# Reviewing a nanobody against a LysR family regulator

The starting design was a 122-residue nanobody (VHH) set against a largely helical surface of a LysR family transcriptional regulator from Gammaproteobacteria. All structures and binding changes described here were computed from modelled interfaces, and none was measured.

Target, possibly a single domain of the protein: MRDDLNAIPVFVTVVESGNFASAAAILHVTRSAVGKTIARLEARLGVALFQRTTRRQLLTEEGEQFYLQCREALERIREAEETLPARQR

Starting nanobody: QVQLVESGGGLVQAGGSLRLSCAASGRTDSIIMVGWFRQAPGKERDIVAAILAYAGRTYYADSVKGRFTISRDNAKNTVYLQMNSLKPEDTAVYYCNANTLLRGSGYLSDSWGQGTQVTVSS

The predicted pose of the binder on its target:
Amino acid sequence: MRDDLNAIPVFVTVVESGNFASAAAILHVTRSAVGKTIARLEARLGVALFQRTTRRQLLTEEGEQFYLQCREALERIREAEETLPARQR
Amino acid sequence: QVQLVESGGGLVQAGGSLRLSCAASGRTDSIIMVGWFRQAPGKERDIVAAILAYAGRTYYADSVKGRFTISRDNAKNTVYLQMNSLKPEDTAVYYCNANTLLRGSGYLSDSWGQGTQVTVSS
Repeated sequence: MRDDLNAIPVFVTVVESGNFASAAAILHVTRSAVGKTIARLEARLGVALFQRTTRRQLLTEEGEQFYLQCREALERIREAEETLPARQR
Repeated sequence: QVQLVESGGGLVQAGGSLRLSCAASGRTDSIIMVGWFRQAPGKERDIVAAILAYAGRTYYADSVKGRFTISRDNAKNTVYLQMNSLKPEDTAVYYCNANTLLRGSGYLSDSWGQGTQVTVSS
């Protein structure tokens, strides 16, 4: 479970930032770590999320649907955190 | 396609403040991230701050955290960068960037504004 959650924010950030380099900056990790995380996610799910030919910036149909669902899920987690009374800062 | 127009740059003394604006037009409903990048002479363009579509999360580079604030006005399709406590190392051309997803197509594309110069004198 924890490994799946780590990969999901990475995937969503790659989609929204448009490339692995910007995603790496946002996530405070290396570009190589981002790439490895995406590869493991695709292997675990058994589907490609990005087109594999010459268009690495295109989402597959599965990739787009997964992105939209993951974005909603992350929003729900954020909302749950905001309802807690304790401040983390 | 999305068009971006920056404004608000200029010359300011160290410790001062500026507010940059980025007005978006076109297919603004397809935007999934808006951000600010900056490029100093002889350096690469680096991300400064961004608003991501998921949960409206914001990102700040460590060099600006606590001094800069990114915000948006969805009704005006405008994103702002409030820059406080400016330092000479903040001198750069600042670029607005938007990334889009055209639903149903899987296309991910980006758009850039023309850039606005920010100069912070000591």

Residues are numbered sequentially along each chain, without an antibody numbering scheme. The binder's CDR1 lay against target Val15, Glu16 and Ser17, while CDR2 spanned target residues from Val12 and Ile26 to Arg78. CDR3 ran along the target's Gln57–Leu59 loop and reached Glu64, Tyr67 and Leu68. Each variant was built on the best design so far and compared with it, and its replacements were kept only if predicted binding improved.

## I32M

Binder Ile32, in CDR1, rested against target Val15 and Glu16. Replacing it with methionine was expected to reduce affinity. Met32 kept both contacts and reached target Tyr67, and binder Leu101 picked up target Glu64. The added contacts leave the loss unexplained, though a flexible chain may fill this spot less snugly than branched isoleucine.

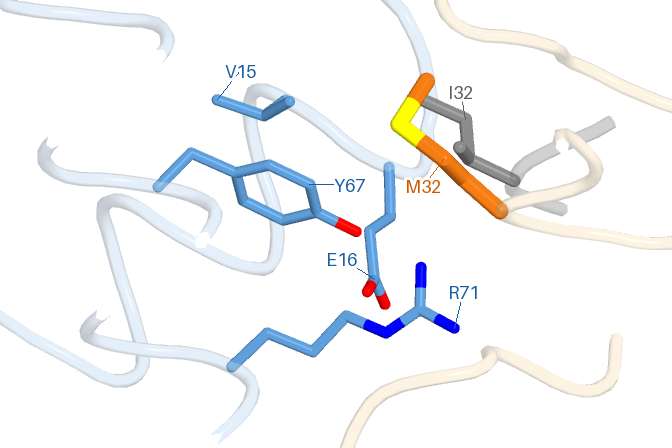
I32M beside target Val15, Glu16 and Tyr67, with the old side chain in gray, the new one in orange and target residues in blue. Throughout, dashed lines are the polar contacts of just the one model drawn; the text counts only contacts that most of the models share.

## A53D/Y54W

In CDR2, binder Ala53 and Tyr54 both hydrogen-bonded to target Glu16 through their backbones, and the tyrosine touched target Val12 and Leu74. With both replaced, predicted binding was essentially unchanged. The backbone bonds survived, and Trp54 spread onto target Pro9 and Glu16. Asp53 formed a salt bridge with target Arg71 but sat near the like-charged Glu16, so attraction and repulsion may have cancelled.

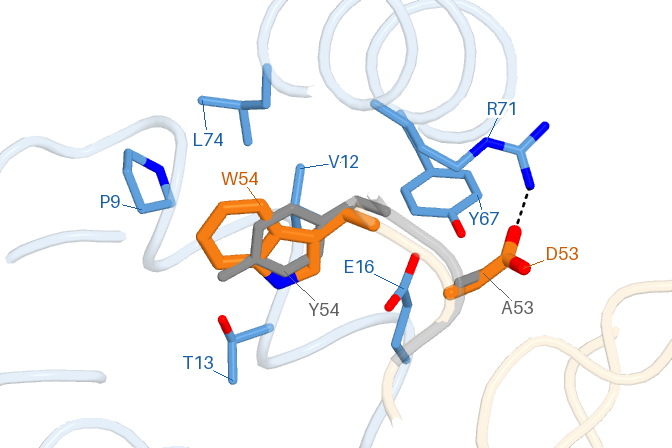
A53D/Y54W with target Pro9, Val12, Glu16, Arg71 and Leu74.

## I32N/R103I

This variant changed binder Ile32, on target Val15 and Glu16, together with CDR3's Arg103, on target Leu68. Predicted binding was greatly reduced. Ile103 still met Leu68, but Asn32 lost Val15, and binder Met33 lost Glu16. A polar amide probably suited the hydrophobic valine poorly, although removing the arginine could also have contributed.

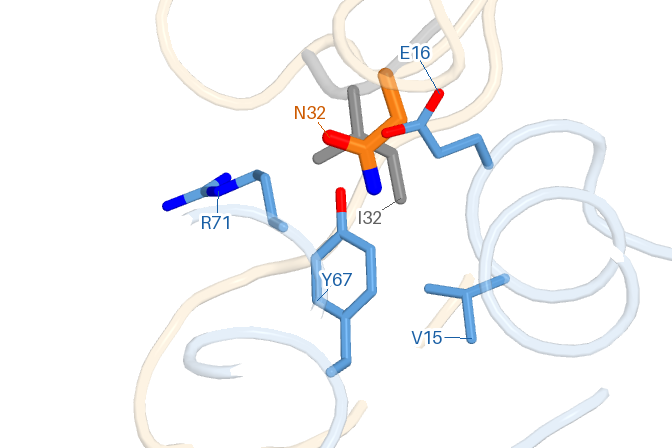
I32N with target Val15, Glu16, Tyr67 and Arg71.

## G104E

The backbone of binder Gly104, in CDR3, hydrogen-bonded to target Glu64. Glutamate here was expected to lower affinity. Glu104 made no lasting target contact, although binder Leu108 and Asp110 gained polar contacts with target Arg56. The loop probably shifted because the new acid repelled Glu64 or because the original shape required glycine's flexibility.

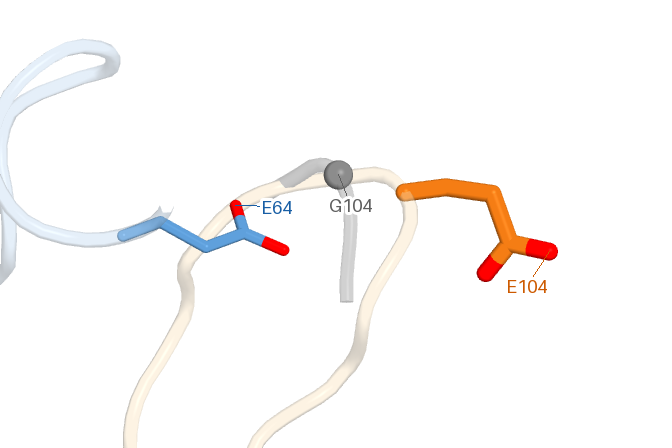
G104E with target Glu64.

## G106Q

Binder Gly106, also in CDR3, used its backbone to hydrogen-bond with target Glu64 and the backbone of target Leu59. Glutamine left predicted binding about where it was. It preserved those bonds, added a side-chain bond to Glu64 and lay against target Leu59, Thr60 and Glu61. There seemed to be room for a side chain, but little reward.

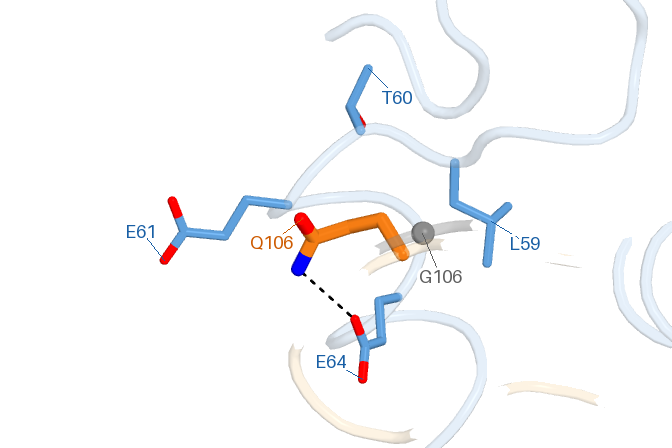
G106Q with target Leu59, Thr60, Glu61 and Glu64.

## G106Y

The same binder glycine, bonded to target Leu59 and Glu64, next became tyrosine. Predicted binding was reduced. Tyr106 held the Leu59 bond and touched target Glu61 and Glu64, but its backbone bond to Glu64 disappeared. Since glutamine had kept that bond, the rigid ring may have spoiled the loop's alignment.

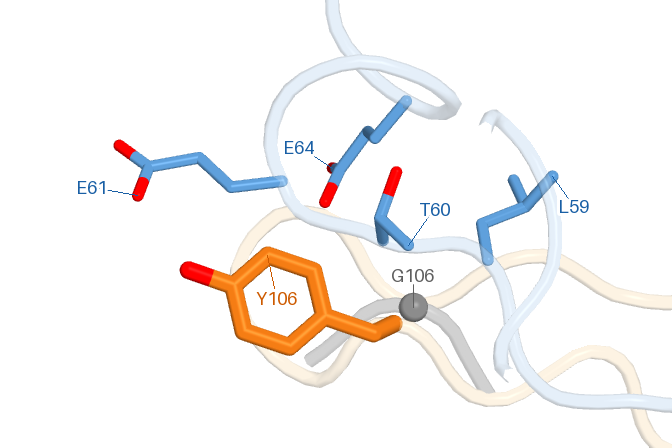
G106Y with target Leu59, Thr60, Glu61 and Glu64.

## I32R

Arginine took the place of binder Ile32 against target Val15 and Glu16. The replacement was expected to reduce affinity. Arg32 touched Glu16 and target Tyr67, but left Val15 and approached the positive target Arg71. Binder Met33 and Leu52 also lost contacts. Poor fit and charge repulsion were both plausible causes.

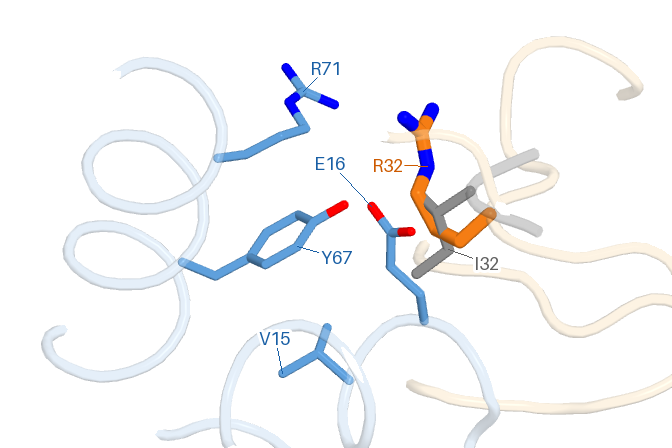
I32R with target Val15, Glu16, Tyr67 and Arg71.

## Y107F

Binder Tyr107, in CDR3, leaned on target Leu58. Removing its hydroxyl made no appreciable difference to predicted binding. Phe107 made the same contact, suggesting that the hydroxyl contributed little beside this hydrophobic neighbour.

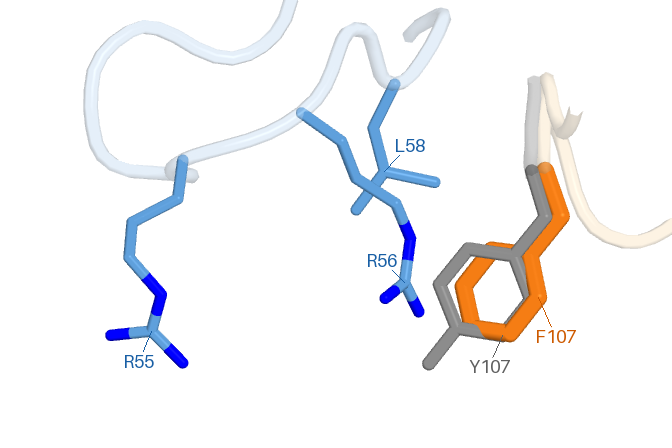
Y107F with target Arg55, Arg56 and Leu58.

## Y59F

In CDR2, binder Tyr59 covered target Ala25 and Ile26. Predicted binding was about the same with phenylalanine. The ring kept both contacts, while binder Leu52 lost target Thr13. This hydroxyl also appeared dispensable.

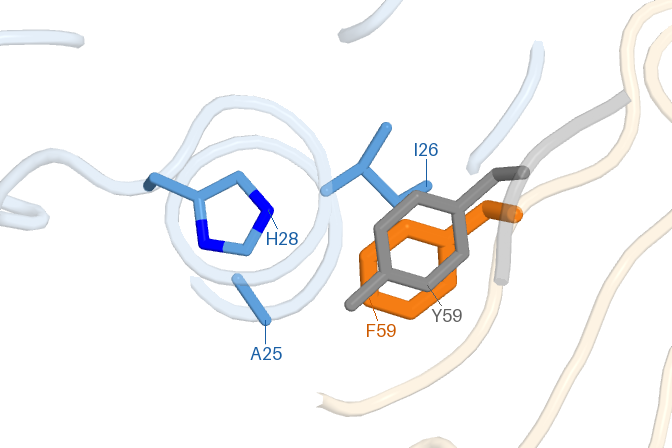
Y59F with target Ala25, Ile26 and His28.

## A55V/L108T

Binder Ala55, in CDR2, touched target Arg78, and CDR3's Leu108 nestled among target Val15, Gln57 and Leu59. Together, the replacements were expected to weaken affinity. Val55 still met Arg78, but Thr108 only grazed Val15 and Gln57, and binder Asn99 lost its hydrogen bond to target Ser17. Shortening the hydrophobic leucine was the likelier cause, though neither replacement was tested alone.

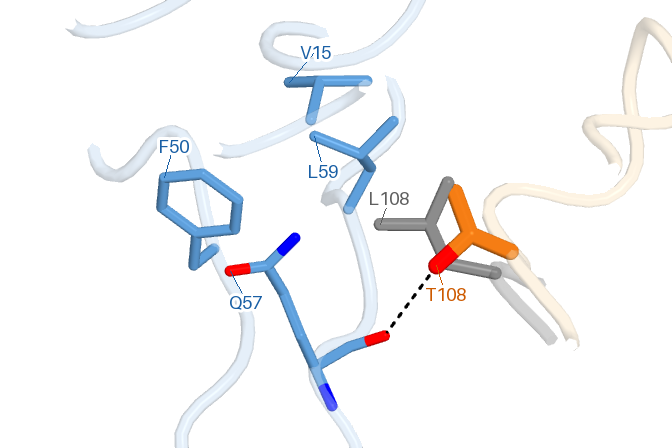
L108T with target Val15, Phe50, Gln57 and Leu59.

## L102E/Y107V

Within CDR3, binder Leu102 only brushed target Glu64, while Tyr107 lay on target Leu58. Predicted binding was improved, and this variant became the best design so far. Glu102 remained peripheral and Val107 kept the Leu58 contact, while binder Arg103 gained a salt bridge with Glu64. A subtle loop adjustment may have favored that pairing, but neither replacement could be credited separately.

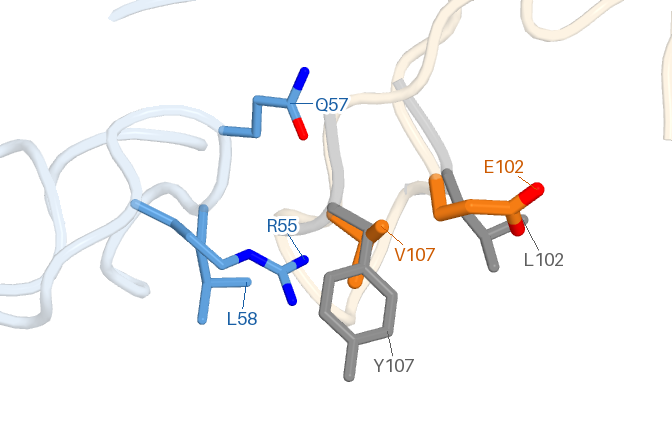
L102E/Y107V with target Arg55, Gln57 and Leu58.

## A55S

On the L102E/Y107V design, binder Ala55 touched target Arg78 and hydrogen-bonded to it through the backbone. Serine left predicted binding essentially unchanged. Ser55 and binder Tyr54 now met target Glu75, with which binder Arg57 formed a salt bridge. CDR2 meanwhile gave up contacts with target Val12, Thr13 and Glu16, apparently an even trade.

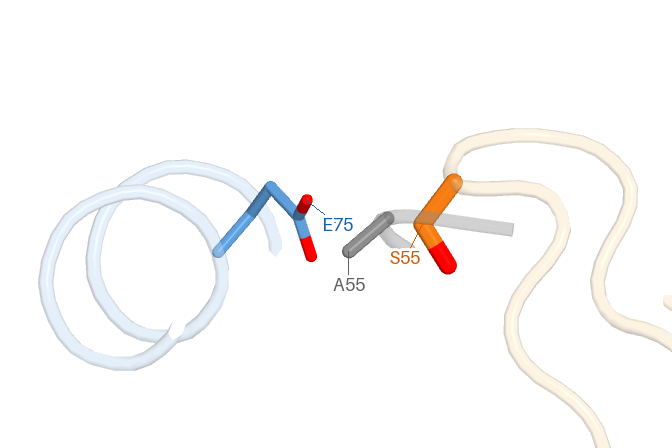
A55S with target Glu75, showing the old binder laid onto the new pose.

## I32M with L102E/Y107V

Methionine was tried again at binder Ile32, which still sat on target Val15 and Glu16. It was expected to reduce affinity here too. Met32 reached target Tyr67 but lost Val15, and binder Met33, Ile47 and Leu52 each shed contact with the target. This reinforced the inference that isoleucine's shape mattered.

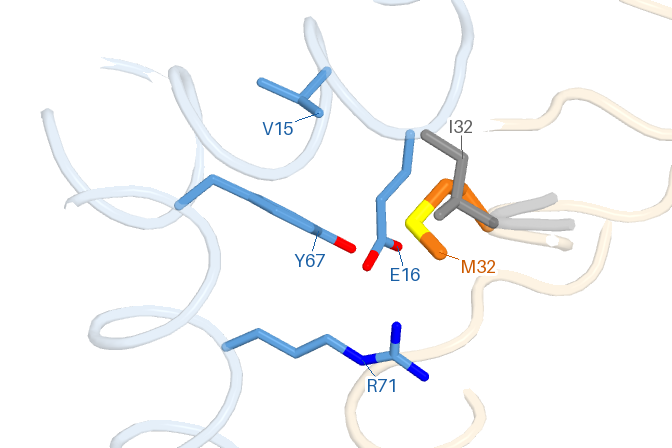
I32M with target Val15, Glu16, Tyr67 and Arg71.

## Y59N

Binder Tyr59, lying over target Ala25 and Ile26, was replaced with asparagine. Predicted binding fell. Asn59 touched Ile26 and hydrogen-bonded to its backbone but lost Ala25. The distant salt bridge between binder Arg103 and target Glu64 also vanished, so the cost may not have been local.

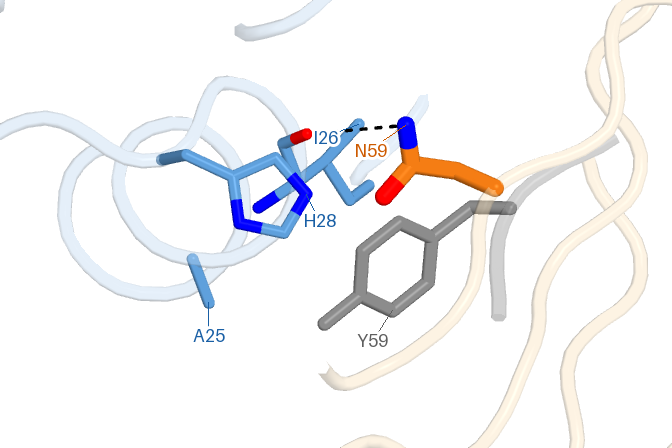
Y59N with target Ala25, Ile26 and His28.

## Y59V

Valine was next substituted for binder Tyr59 at target Ala25 and Ile26. It was expected to reduce affinity. Val59 reached only Ile26, the Arg103 salt bridge was again lost, and binder Leu52 and Ala55 lost interactions with target Thr13 and Arg78, respectively. As with asparagine, the wider interface seemed to have been disturbed.

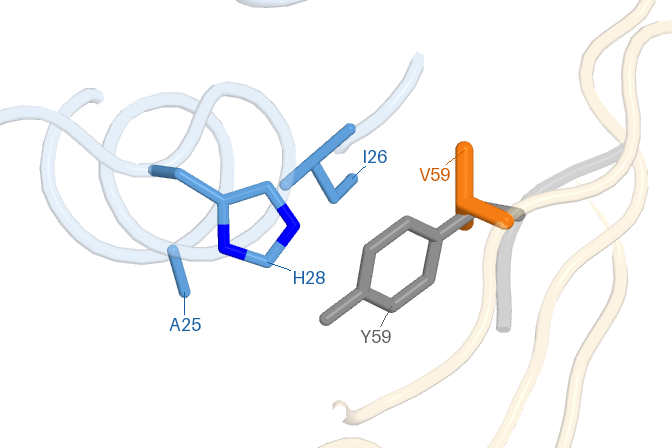
Y59V with target Ala25, Ile26 and His28.

## L52R

Binder Leu52, in CDR2, rested on target Thr13 and Glu16. Arginine was expected to enhance affinity and joined L102E/Y107V in the best design so far. Arg52 formed a salt bridge with Glu16, which probably outweighed its proximity to the positive target Arg78. Binder Ala53 and Tyr54 gave up their backbone bonds to Glu16, and Tyr54 traded target Val12 for Glu72 and Glu75.

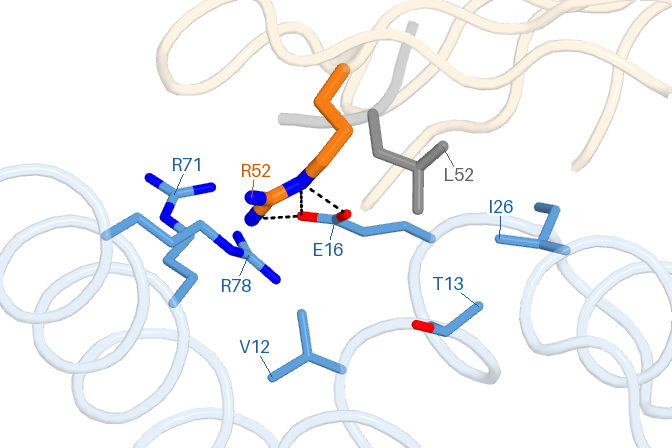
L52R with target Val12, Thr13, Glu16 and Arg78.

## Y59S

With Arg52 in place, binder Tyr59 covered target Ala25 and Ile26 and hydrogen-bonded to the Ala25 backbone. Serine left predicted binding about the same. Ser59 scarcely reached Ile26, but Arg52 gained a hydrogen bond to target Thr13 and no longer sat near Arg78, which may have compensated. Unlike asparagine and valine, serine spared the Arg103 salt bridge. The ring was thus not essential in this background.

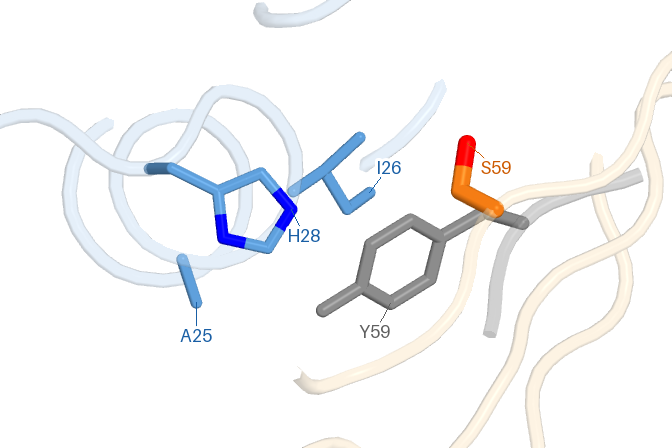
Y59S with target Ala25, Ile26 and His28.

## A55S with L52R/L102E/Y107V

Binder Ala55, now against target Glu75, was again replaced with serine. Predicted binding was improved, and the replacement was kept. Ser55 stayed on Glu75, while Arg52 hydrogen-bonded to target Thr13 and avoided Arg78, keeping its salt bridge but less close packing with Glu16. Given the earlier neutral A55S result, the benefit probably depended on Arg52. Y59S had produced similar Arg52 contacts without a gain, however, so they were an incomplete explanation.

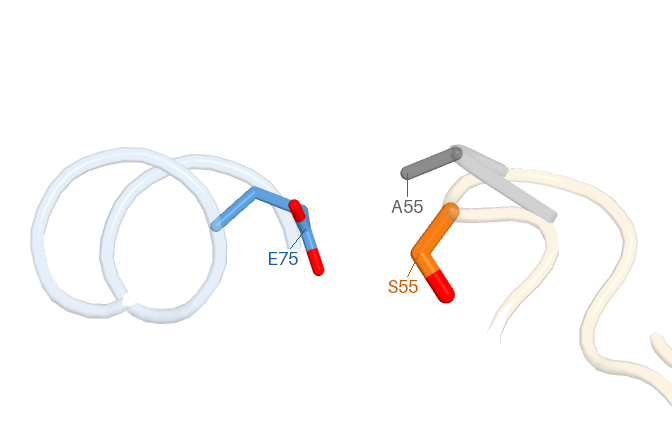
A55S with target Glu75.

## The resulting design and the target's preferences

The best design overall carried L52R/A55S/L102E/Y107V. Its predicted binding was greatly improved over the start, and its interface was modelled with confidence.

Final nanobody: QVQLVESGGGLVQAGGSLRLSCAASGRTDSIIMVGWFRQAPGKERDIVAAIRAYSGRTYYADSVKGRFTISRDNAKNTVYLQMNSLKPEDTAVYYCNANTLERGSGVLSDSWGQGTQVTVSS

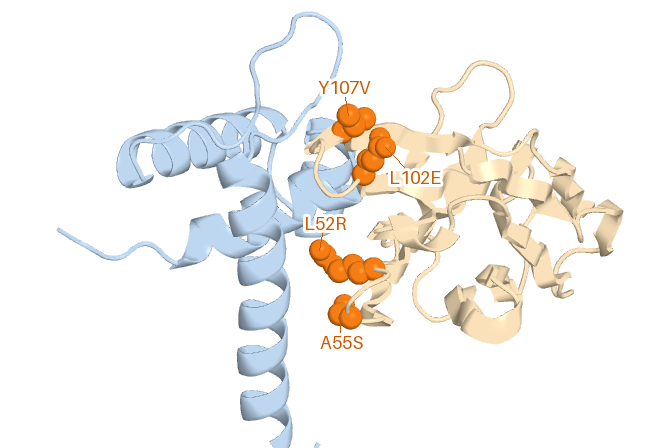
The final complex, with the target in pale blue, the binder in pale orange and side chains that differ from the start as orange spheres.

The predictions favored hydrophobic contact around target Val15, supplied by binder Ile32 and Leu108, and positive charges facing the target's glutamates. Binder Arg52 paired with Glu16, Arg103 with Glu64, and Arg57 with Glu75 and Glu82, although only the Arg52 replacement tested such a pairing directly. Alongside Arg52, serine was preferred to alanine at binder position 55.

In CDR3, the predictions favored preserving backbone hydrogen bonds to target Leu59 and Glu64, with glycine at binder position 104 and glycine or glutamine at 106. Binder position 107 accepted aromatic residues or valine against target Leu58, the valine tested only with Glu102. An aromatic ring was a dependable choice at binder position 59, though serine was tolerated with Arg52.

The predictions argued against methionine or arginine at binder position 32, glutamate at 104, tyrosine at 106, and asparagine or valine at 59. Asparagine at 32 and threonine at 108 were also suspect, but each appeared only in a pair. Extra contacts alone did not reliably improve predicted binding, particularly when they came at the expense of packing on Val15 or the bonds to Glu64.